A nanobody against an Actinomycetes toxin

The target is a toxin from Actinomycetes, or possibly one domain of it: MRVYILPRVHKRHPELTDEDVLTAFHSVMVDARRNNETWVCIGLDSRGRNVEIVYKQIGEDVLIYHAMTPPTKKIKTELAKRRY

The starting binder is a nanobody of 123 residues: QVQLVESGGGLAQAGGSLRLSCAASGRTSSIKTYAWFRQPPGKEREFVAAGRRGLGLTYYADSVKGRFTISRDNAKNTVYLQMNSLKPEDTAVYYCAAGNSFKFRKRESYDYWGQGTQVTVSS

This is the structural model for those sequences.
Amino acid sequence: MRVYILPRVHKRHPELTDEDVLTAFHSVMVDARRNNETWVCIGLDSRGRNVEIVYKQIGEDVLIYHAMTPPTKKIKTELAKRRY
Amino acid sequence: QVQLVESGGGLAQAGGSLRLSCAASGRTSSIKTYAWFRQPPGKEREFVAAGRRGLGLTYYADSVKGRFTISRDNAKNTVYLQMNSLKPEDTAVYYCAAGNSFKFRKRESYDYWGQGTQVTVSS
């Protein structure tokens, strides 16, 4: 499994390195489907920050479109409403 | 600490379908990954399908892609394997597994295992 992070994630959030995002992504316990191709989750990075992530699975690989900290109310609400 | 109980195995014709169930009980809140493995007659246990708890990520052995689907019912704490277009080579004991690693294909990633359920596919 390879995880690709769109460059705009790093550009919009320069305090989040690819390593921070990957650590948070691999810590996730629960995902929620946003639509057919896109998933949302919240993970914990190595600095103890909660990081929201929006991603798509492409074959065996993952494309992360968005990551930021702290998580938004929107994503927290999406996770609370969805059944896994 | 976690108990896994498979059901739904049995005899099927080639081209048929079966749906396996795996009921999880105990301290399941720490489980990150669920998987199905199988052991064909005279062979070692091999990977079939896995996904992380929410099934946002799923992985399939090449031999079952497009035919088998892993799913989960959170309310029932039950993992499923829908098996379509069954072939005689799908004959095996099928095992449910649960663990905390994202090395989905490795048996060593799974701490908890069910007893297995026999699936037999005749020509």

The site on the target combines a helical stretch (Phe25, His26, Ser27), strand residues including Trp39, Tyr55, Gln57 and Val62, and loop residues including Met1, Val28, Met29 and the acidic Asp31 and Glu60. The nanobody meets it mainly through its binding loops, CDR1, CDR2 and CDR3. Numbering runs sequentially along each chain and follows no antibody scheme.

All structures and binding outcomes here are computed predictions, with no assay behind them. Each step makes one or two swaps in the best design so far, called the reference.

1. The binder's Gly56, in CDR2, lightly brushes the target's Asp31, Trp39, Tyr55 and Gln57; what does Gly56Ser do? It scores below the reference and is dropped. The variant cannot be placed on the target with confidence, so there are no contacts to explain why a small hydroxyl side chain is unwelcome.

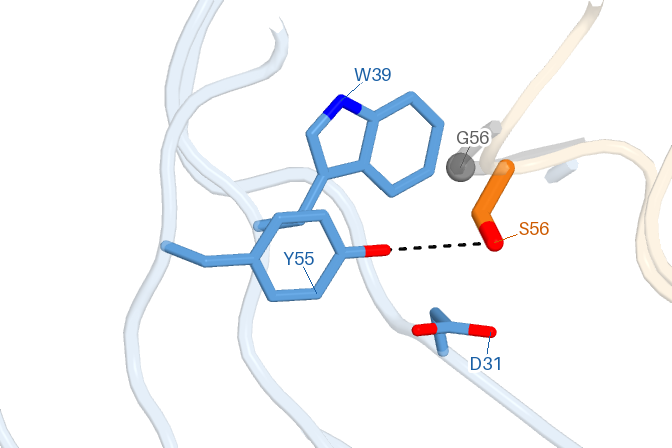
The binder's Gly56Ser, with the old residue in gray, the new in orange, and the target's Asp31, Trp39 and Tyr55 in blue. The close-ups each come from a single predicted structure, whose polar contacts are dashed; only those that persist from model to model count as bonds in the text.

2. What happens when Arg52Ile and Tyr59Asn are made together in CDR2? Arg52 forms a salt bridge with the target's Asp31, hydrogen-bonds to its Tyr55 and Phe25 backbone, and lies against Phe25 and Val28. Tyr59 rests on target Met1 and Glu60. The modelled interaction gets far weaker, and no reliable pose emerges. Losing arginine's polar network is a plausible cause, though the two swaps cannot be separated.

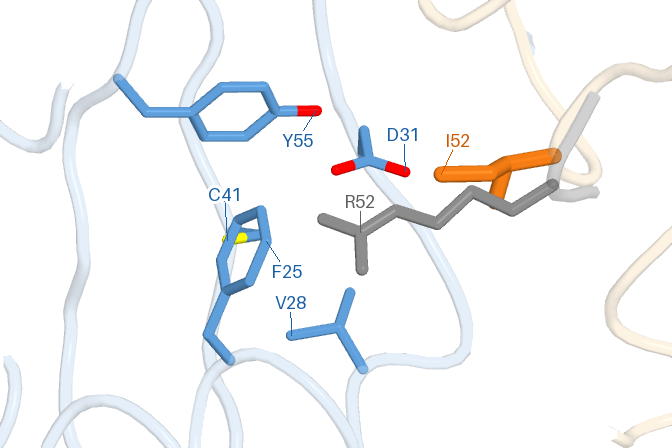
Arg52Ile, laid onto the reference pose, with target Phe25, Val28, Asp31 and Tyr55.

3. In CDR3, the binder's Arg105 makes a salt bridge with target Glu60; how does Arg105His fare? It comes out behind in the prediction, with its placement uncertain. Histidine is shorter and mostly uncharged at neutral pH, so it probably cannot maintain the pairing.

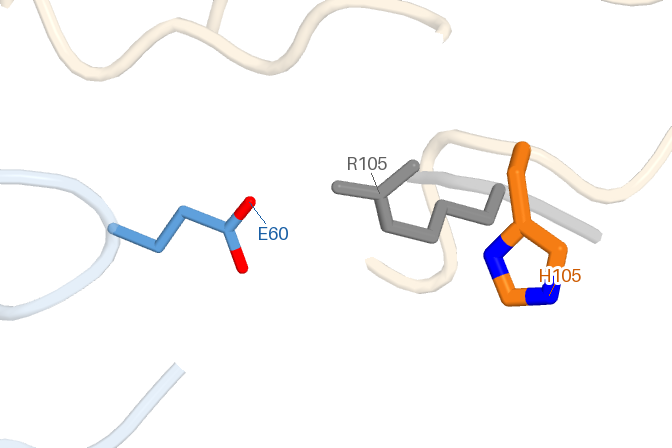
Arg105His beside the target's Glu60.

4. Suppose Arg53Lys is combined with Arg105Leu: which way does the design move? Arg53, in CDR2, only grazes target Met29, while Arg105 pairs with target Glu60. The design scores far below the reference and has no dependable pose. Lysine keeps its position's charge and leucine does not, which points to the salt bridge, although the swap at 53 may also contribute.

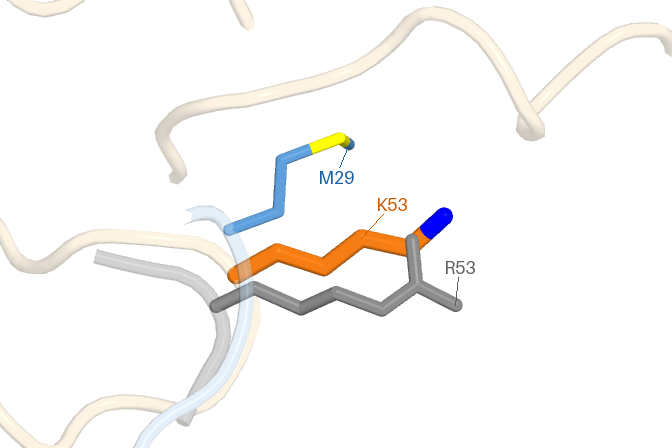
Arg53Lys near the target's Met29.

5. What about Arg52Phe alone, replacing the arginine that pairs with target Asp31 and contacts Phe25, Val28 and Tyr55? The swap is computed to be highly unfavorable, and the nanobody finds no settled position. A phenyl ring offers packing surface but neither charge nor hydrogen-bond donors, suggesting that arginine's polar tip matters here.

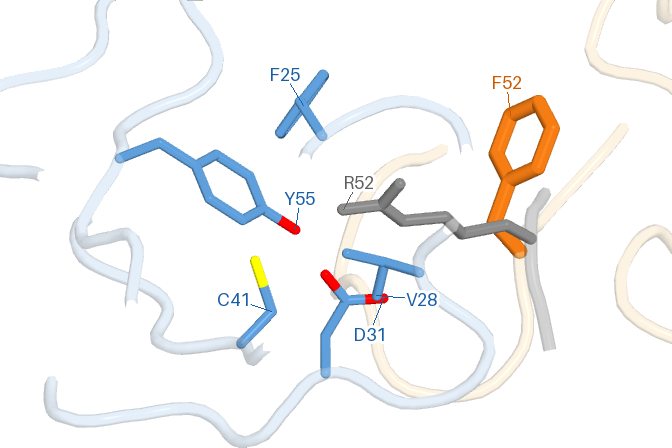
Arg52Phe, overlaid on the reference pose, among target Phe25, Val28, Asp31 and Tyr55.

6. The binder's Ser29, in CDR1, skims target Met29, and its Leu55, in CDR2, skims target Trp39; what follows from Ser29Gly with Leu55Phe? The modelled interface deteriorates, leaving no trustworthy contacts to inspect. Glycine may loosen one loop, or the rigid ring may fit poorly in the other, but the cause stays open.

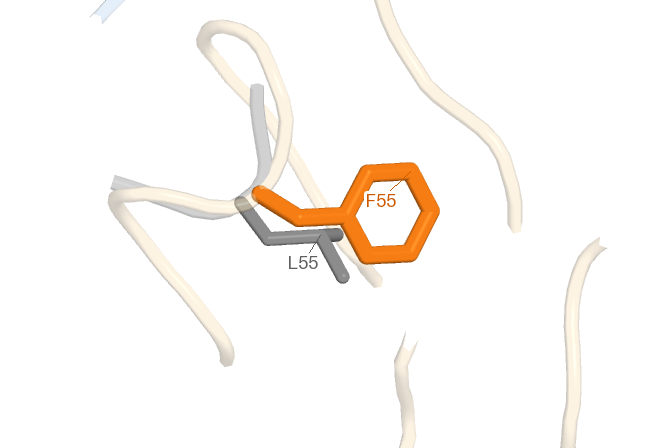
Leu55Phe, laid onto the reference pose, with no target residue near enough to draw.

7. How does the site respond to the larger side chains of Ile31Tyr and Gly54Met? Ile31, in CDR1, has only a glancing contact with target Met29, as Gly54, in CDR2, has with target Met29, Asp31, Trp39 and Tyr84. The pair comes out far behind in the prediction, without a convincing pose. Methionine may crowd a spot where the loop runs close to the target, though the tyrosine could also be responsible.

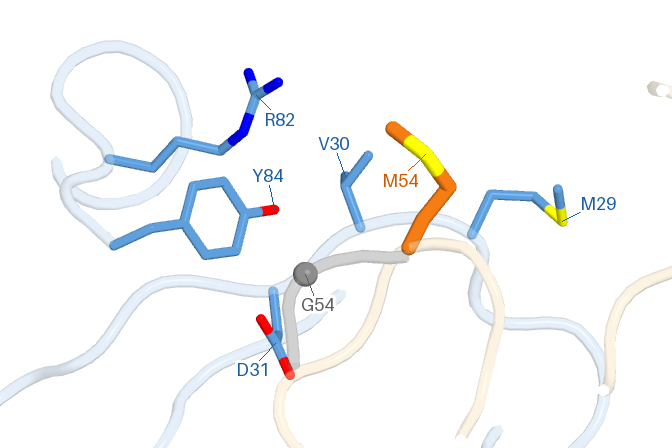
Gly54Met with target Met29, Val30, Asp31, Arg82 and Tyr84.

8. What do Ser30Arg and Leu57His do together? Ser30, in CDR1, just reaches target Met29, whereas Leu57, in CDR2, nestles among target Phe25, Tyr55, Gln57 and Val62. The modelled interaction gets much weaker, and the arrangement of the complex becomes uncertain. A polar ring probably suits this largely hydrophobic patch poorly, but the added arginine is not cleared of blame.

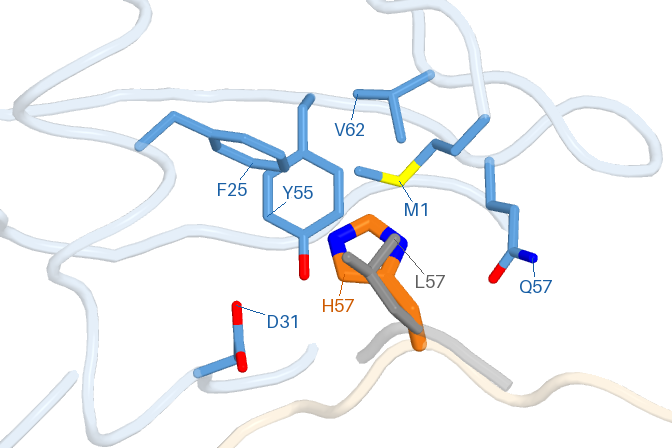
Leu57His, superimposed on the reference pose, with target Phe25, Tyr55, Gln57 and Val62.

9. And if Leu57Lys is the only swap, at that same contact with target Phe25, Tyr55, Gln57 and Val62? It scores far below the reference, with no reliable placement. This time the loss belongs to position 57 alone. The likely reason is the cost of taking a charged group out of water and pressing it against a nonpolar surface.

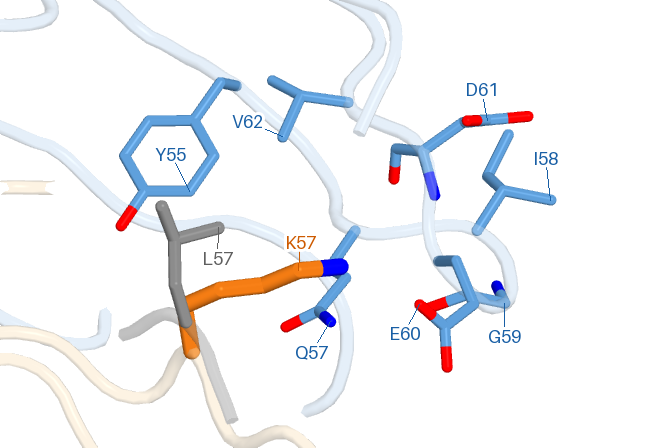
Leu57Lys, laid onto the reference pose, with target Tyr55, Gln57, Glu60 and Val62.

10. What is the effect of pairing Ser30Asp with Gly56Ser? Both old residues touch the target lightly, Ser30 at Met29 and Gly56 around Asp31 and Trp39. The combination is computed to be unfavorable, and its pose is unresolved. Since Gly56Ser already loses on its own, this says little about the aspartate beyond its failure to rescue the design.

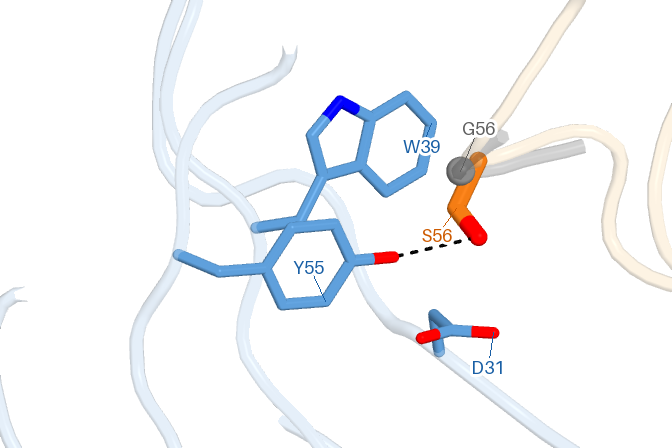
Gly56Ser beside target Asp31, Trp39 and Tyr55.

11. Where do Gly56Phe and Thr58Asp, both in CDR2, take the design? Gly56 sits loosely by target Asp31 and Trp39, and the backbone of Thr58 hydrogen-bonds to target Gln57. The modelled interface deteriorates sharply, and no contacts can be assigned with confidence. The ring has no polar group to offer Asp31, and the aspartate brings negative charge toward an acidic site, so either could be costly.

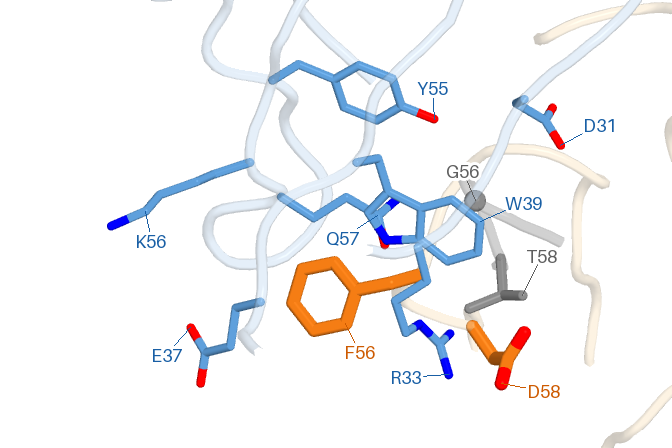
Gly56Phe and Thr58Asp with target Asp31, Trp39, Tyr55 and Gln57.

12. With Arg53 at the edge of target Met29 and Arg105 bridging to target Glu60, what comes of Arg53Phe plus Arg105His? The variant falls far behind in the prediction and lacks a credible pose. It does worse than Arg105His alone, hinting that Arg53 contributes despite its slight contact, perhaps through charge or loop shape.

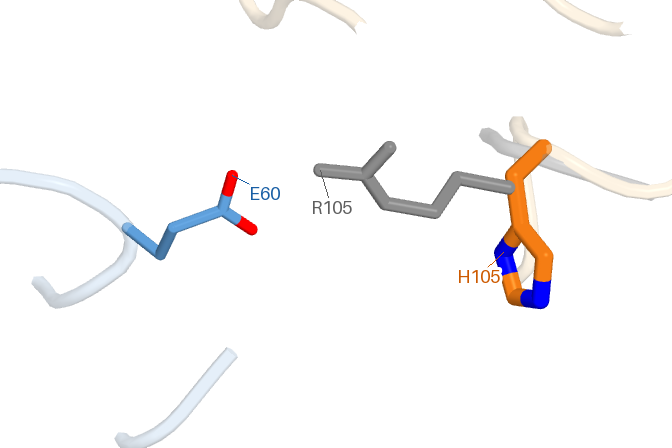
Arg105His, overlaid on the reference pose, with target Glu60.

13. How do Gly56His and Ser109Ala compare with the reference? Gly56 brushes target Asp31, Trp39, Tyr55 and Gln57, while Ser109, in CDR3, has no lasting target contact. The modelled interaction gets stronger, and both swaps pass into a new reference. His56 lies against target Asp31 and Trp39, hydrogen-bonding to Asp31 through its side chain and to Asp31 and Tyr55 through its backbone. The binder's Gly54 gains a backbone-to-backbone bond with Asp31 as well. Its Arg52 gives up the Asp31 salt bridge and the packing against Phe25 and Val28, and now bonds to the target backbone at His26 and Val28. Ala109 makes no steady contact, so histidine is the likelier cause, though it is not tested alone. It combines a flat ring with hydrogen bonding, whereas serine and phenylalanine each supply only one of these.

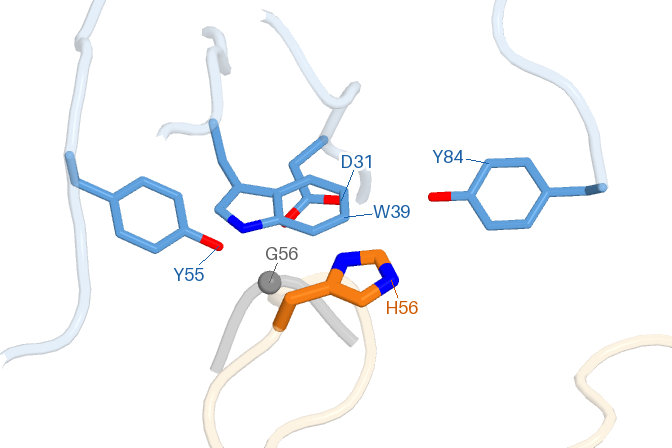
Gly56His with target Asp31, Trp39, Tyr55 and Tyr84.

14. What if CDR1 takes on aromatic rings through Ser29Phe and Lys32Tyr? In the new reference, Ser29 grazes target Met29 and Lys32 hydrogen-bonds to the backbone of target His26. The pair is computed to be strongly unfavorable, with no well-defined pose. Loss of the lysine's bond may be the reason, but this step cannot divide the blame.

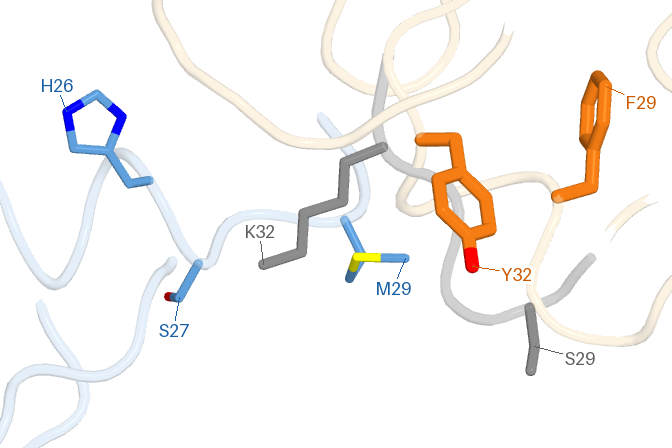
Lys32Tyr and Ser29Phe, laid onto the reference pose, with target His26, Ser27 and Met29.

15. The binder's Tyr59 rests against target Met1 and Glu60; what does Tyr59Leu bring? It scores above the reference and is carried forward. Leu59 keeps the Glu60 contact, while the target's Met1 now meets binder Leu57 and makes a backbone-to-backbone bond with binder Phe102. Lys32 adds a bond to the target backbone at Ser27, and Arg52 loses its bond at Val28. Removing the bulky ring may let the target's N-terminus settle against the nanobody.

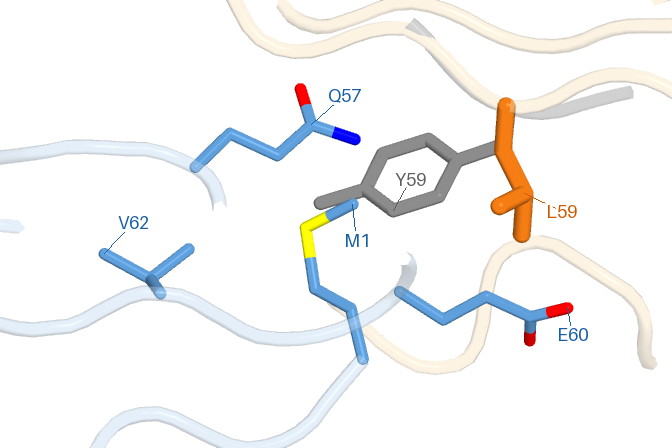
Tyr59Leu with target Met1, Gln57, Glu60 and Val62.

16. How are the acidic swaps Arg53Glu and Gly54Asp received? Arg53 lightly touches target Val28 and Met29, and Gly54 is bonded backbone to backbone with target Asp31. The modelled interaction gets far weaker, and the binder cannot be positioned reliably. Negative charge near Asp31 is probably repelled, and replacing glycine may also distort the loop.

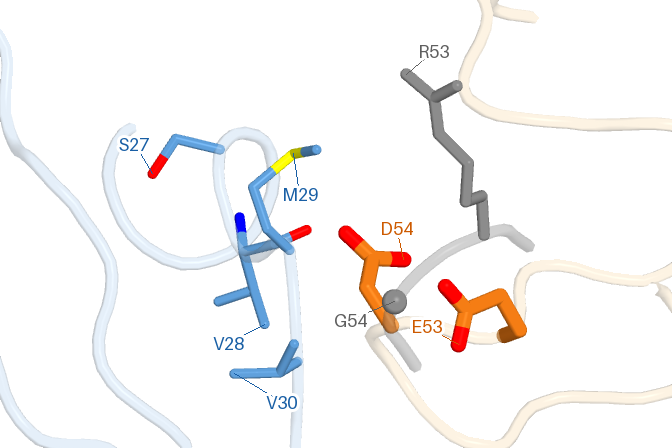
Gly54Asp and Arg53Glu, superimposed on the reference pose, with target Ser27, Val28, Met29 and Val30.

17. Now that Lys32 bonds to the target backbone at His26 and Ser27, what does Lys32Tyr do by itself? The modelled interface deteriorates greatly. Tyr32 loses those bonds and merely skims target Val28 and Met29, and a new contact between binder Leu59 and target Met1 does not compensate. Lysine's flexible, positively charged tip seems better suited to the backbone carbonyls at the end of this helix.

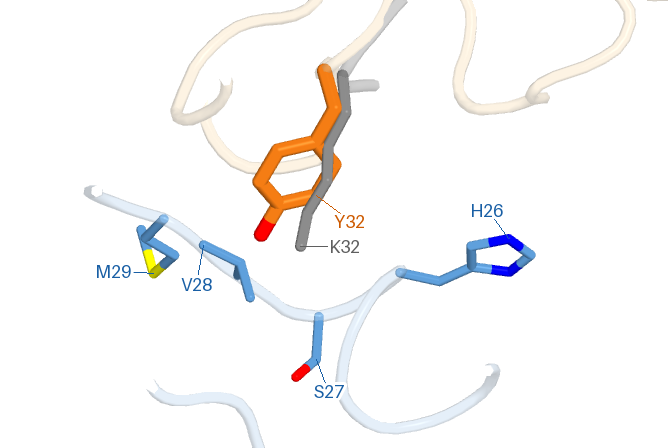
Lys32Tyr beside target His26, Ser27, Val28 and Met29.

18. What results from Lys32Leu together with Phe102Tyr? Lys32 holds the target backbone at His26 and Ser27, while Phe102, in CDR3, bonds backbone to backbone with target Met1 and presses against Val3, Phe25 and His26. The design comes out behind in the prediction. Leu32 hardly reaches target Met29. Tyr102 stays against His26 and hydrogen-bonds to it, but loses its other contacts. Elsewhere, Arg52 gains bonds to the target backbone at Phe25 and Val28, and binder Leu55 meets target Asp31. These gains apparently fail to cover the losses, though neither swap's share is known.

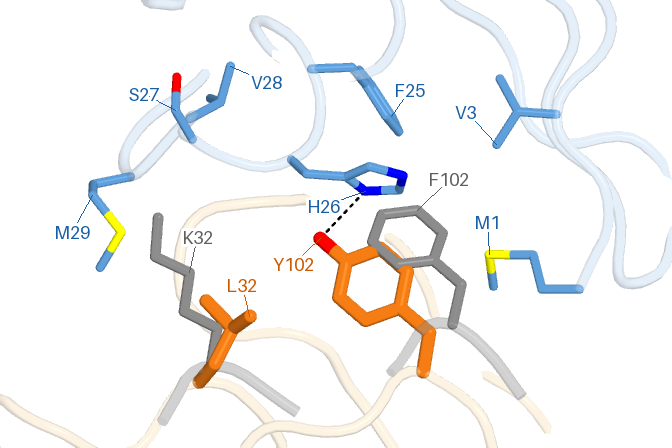
Phe102Tyr and Lys32Leu with target Met1, Val3, Phe25, His26, Ser27 and Met29.

19. The binder's Leu59 lies against target Glu60; how does Leu59Val change things? It scores below the reference and is not kept. Val59 still touches Glu60, but binder Lys32 loses its bond to the backbone of target Ser27. The local contacts do not explain this; perhaps the shorter, beta-branched side chain shifts how the nanobody sits.

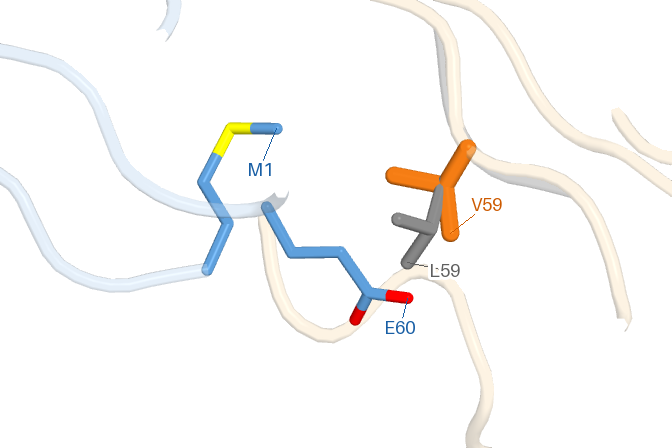
Leu59Val with target Met1 and Glu60.

The best design overall carries Gly56His, Tyr59Leu and Ser109Ala: QVQLVESGGGLAQAGGSLRLSCAASGRTSSIKTYAWFRQPPGKEREFVAAGRRGLHLTLYADSVKGRFTISRDNAKNTVYLQMNSLKPEDTAVYYCAAGNSFKFRKREAYDYWGQGTQVTVSS

It comes out far ahead of the start in the prediction, and its interface is modelled with moderate confidence.

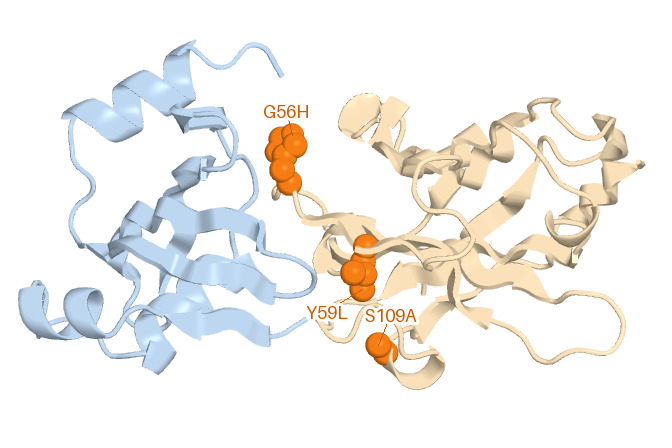
The whole final complex, with the target pale blue, the binder pale orange, and the side chains from Gly56His, Tyr59Leu and Ser109Ala as orange spheres.

So what does this target want from a binder? The predictions favor an interface centred on CDR2. At binder position 56 they favor histidine, a ring that can both lie against target Trp39 and hydrogen-bond to Asp31, with Gly54 bringing the binder's backbone alongside. Position 57 calls for a hydrophobic side chain such as leucine against target Phe25, Tyr55 and Val62, with binder Leu55 packing nearby. At position 59, leucine does better than either the larger tyrosine or the smaller valine.

Around that centre, the predictions favor long, positive side chains on the binder: Lys32 and Arg52 for the target backbone near His26, and Arg105 for target Glu60. The binder's Phe102 covers target Val3, Phe25 and His26, and its Phe104 rests on target Met1. The predictions argue against replacing those basic residues with rings or aliphatic groups and against putting a charge at 57. On the less certain evidence of paired swaps, they also discourage enlarging Gly54 or adding acidic residues to CDR2.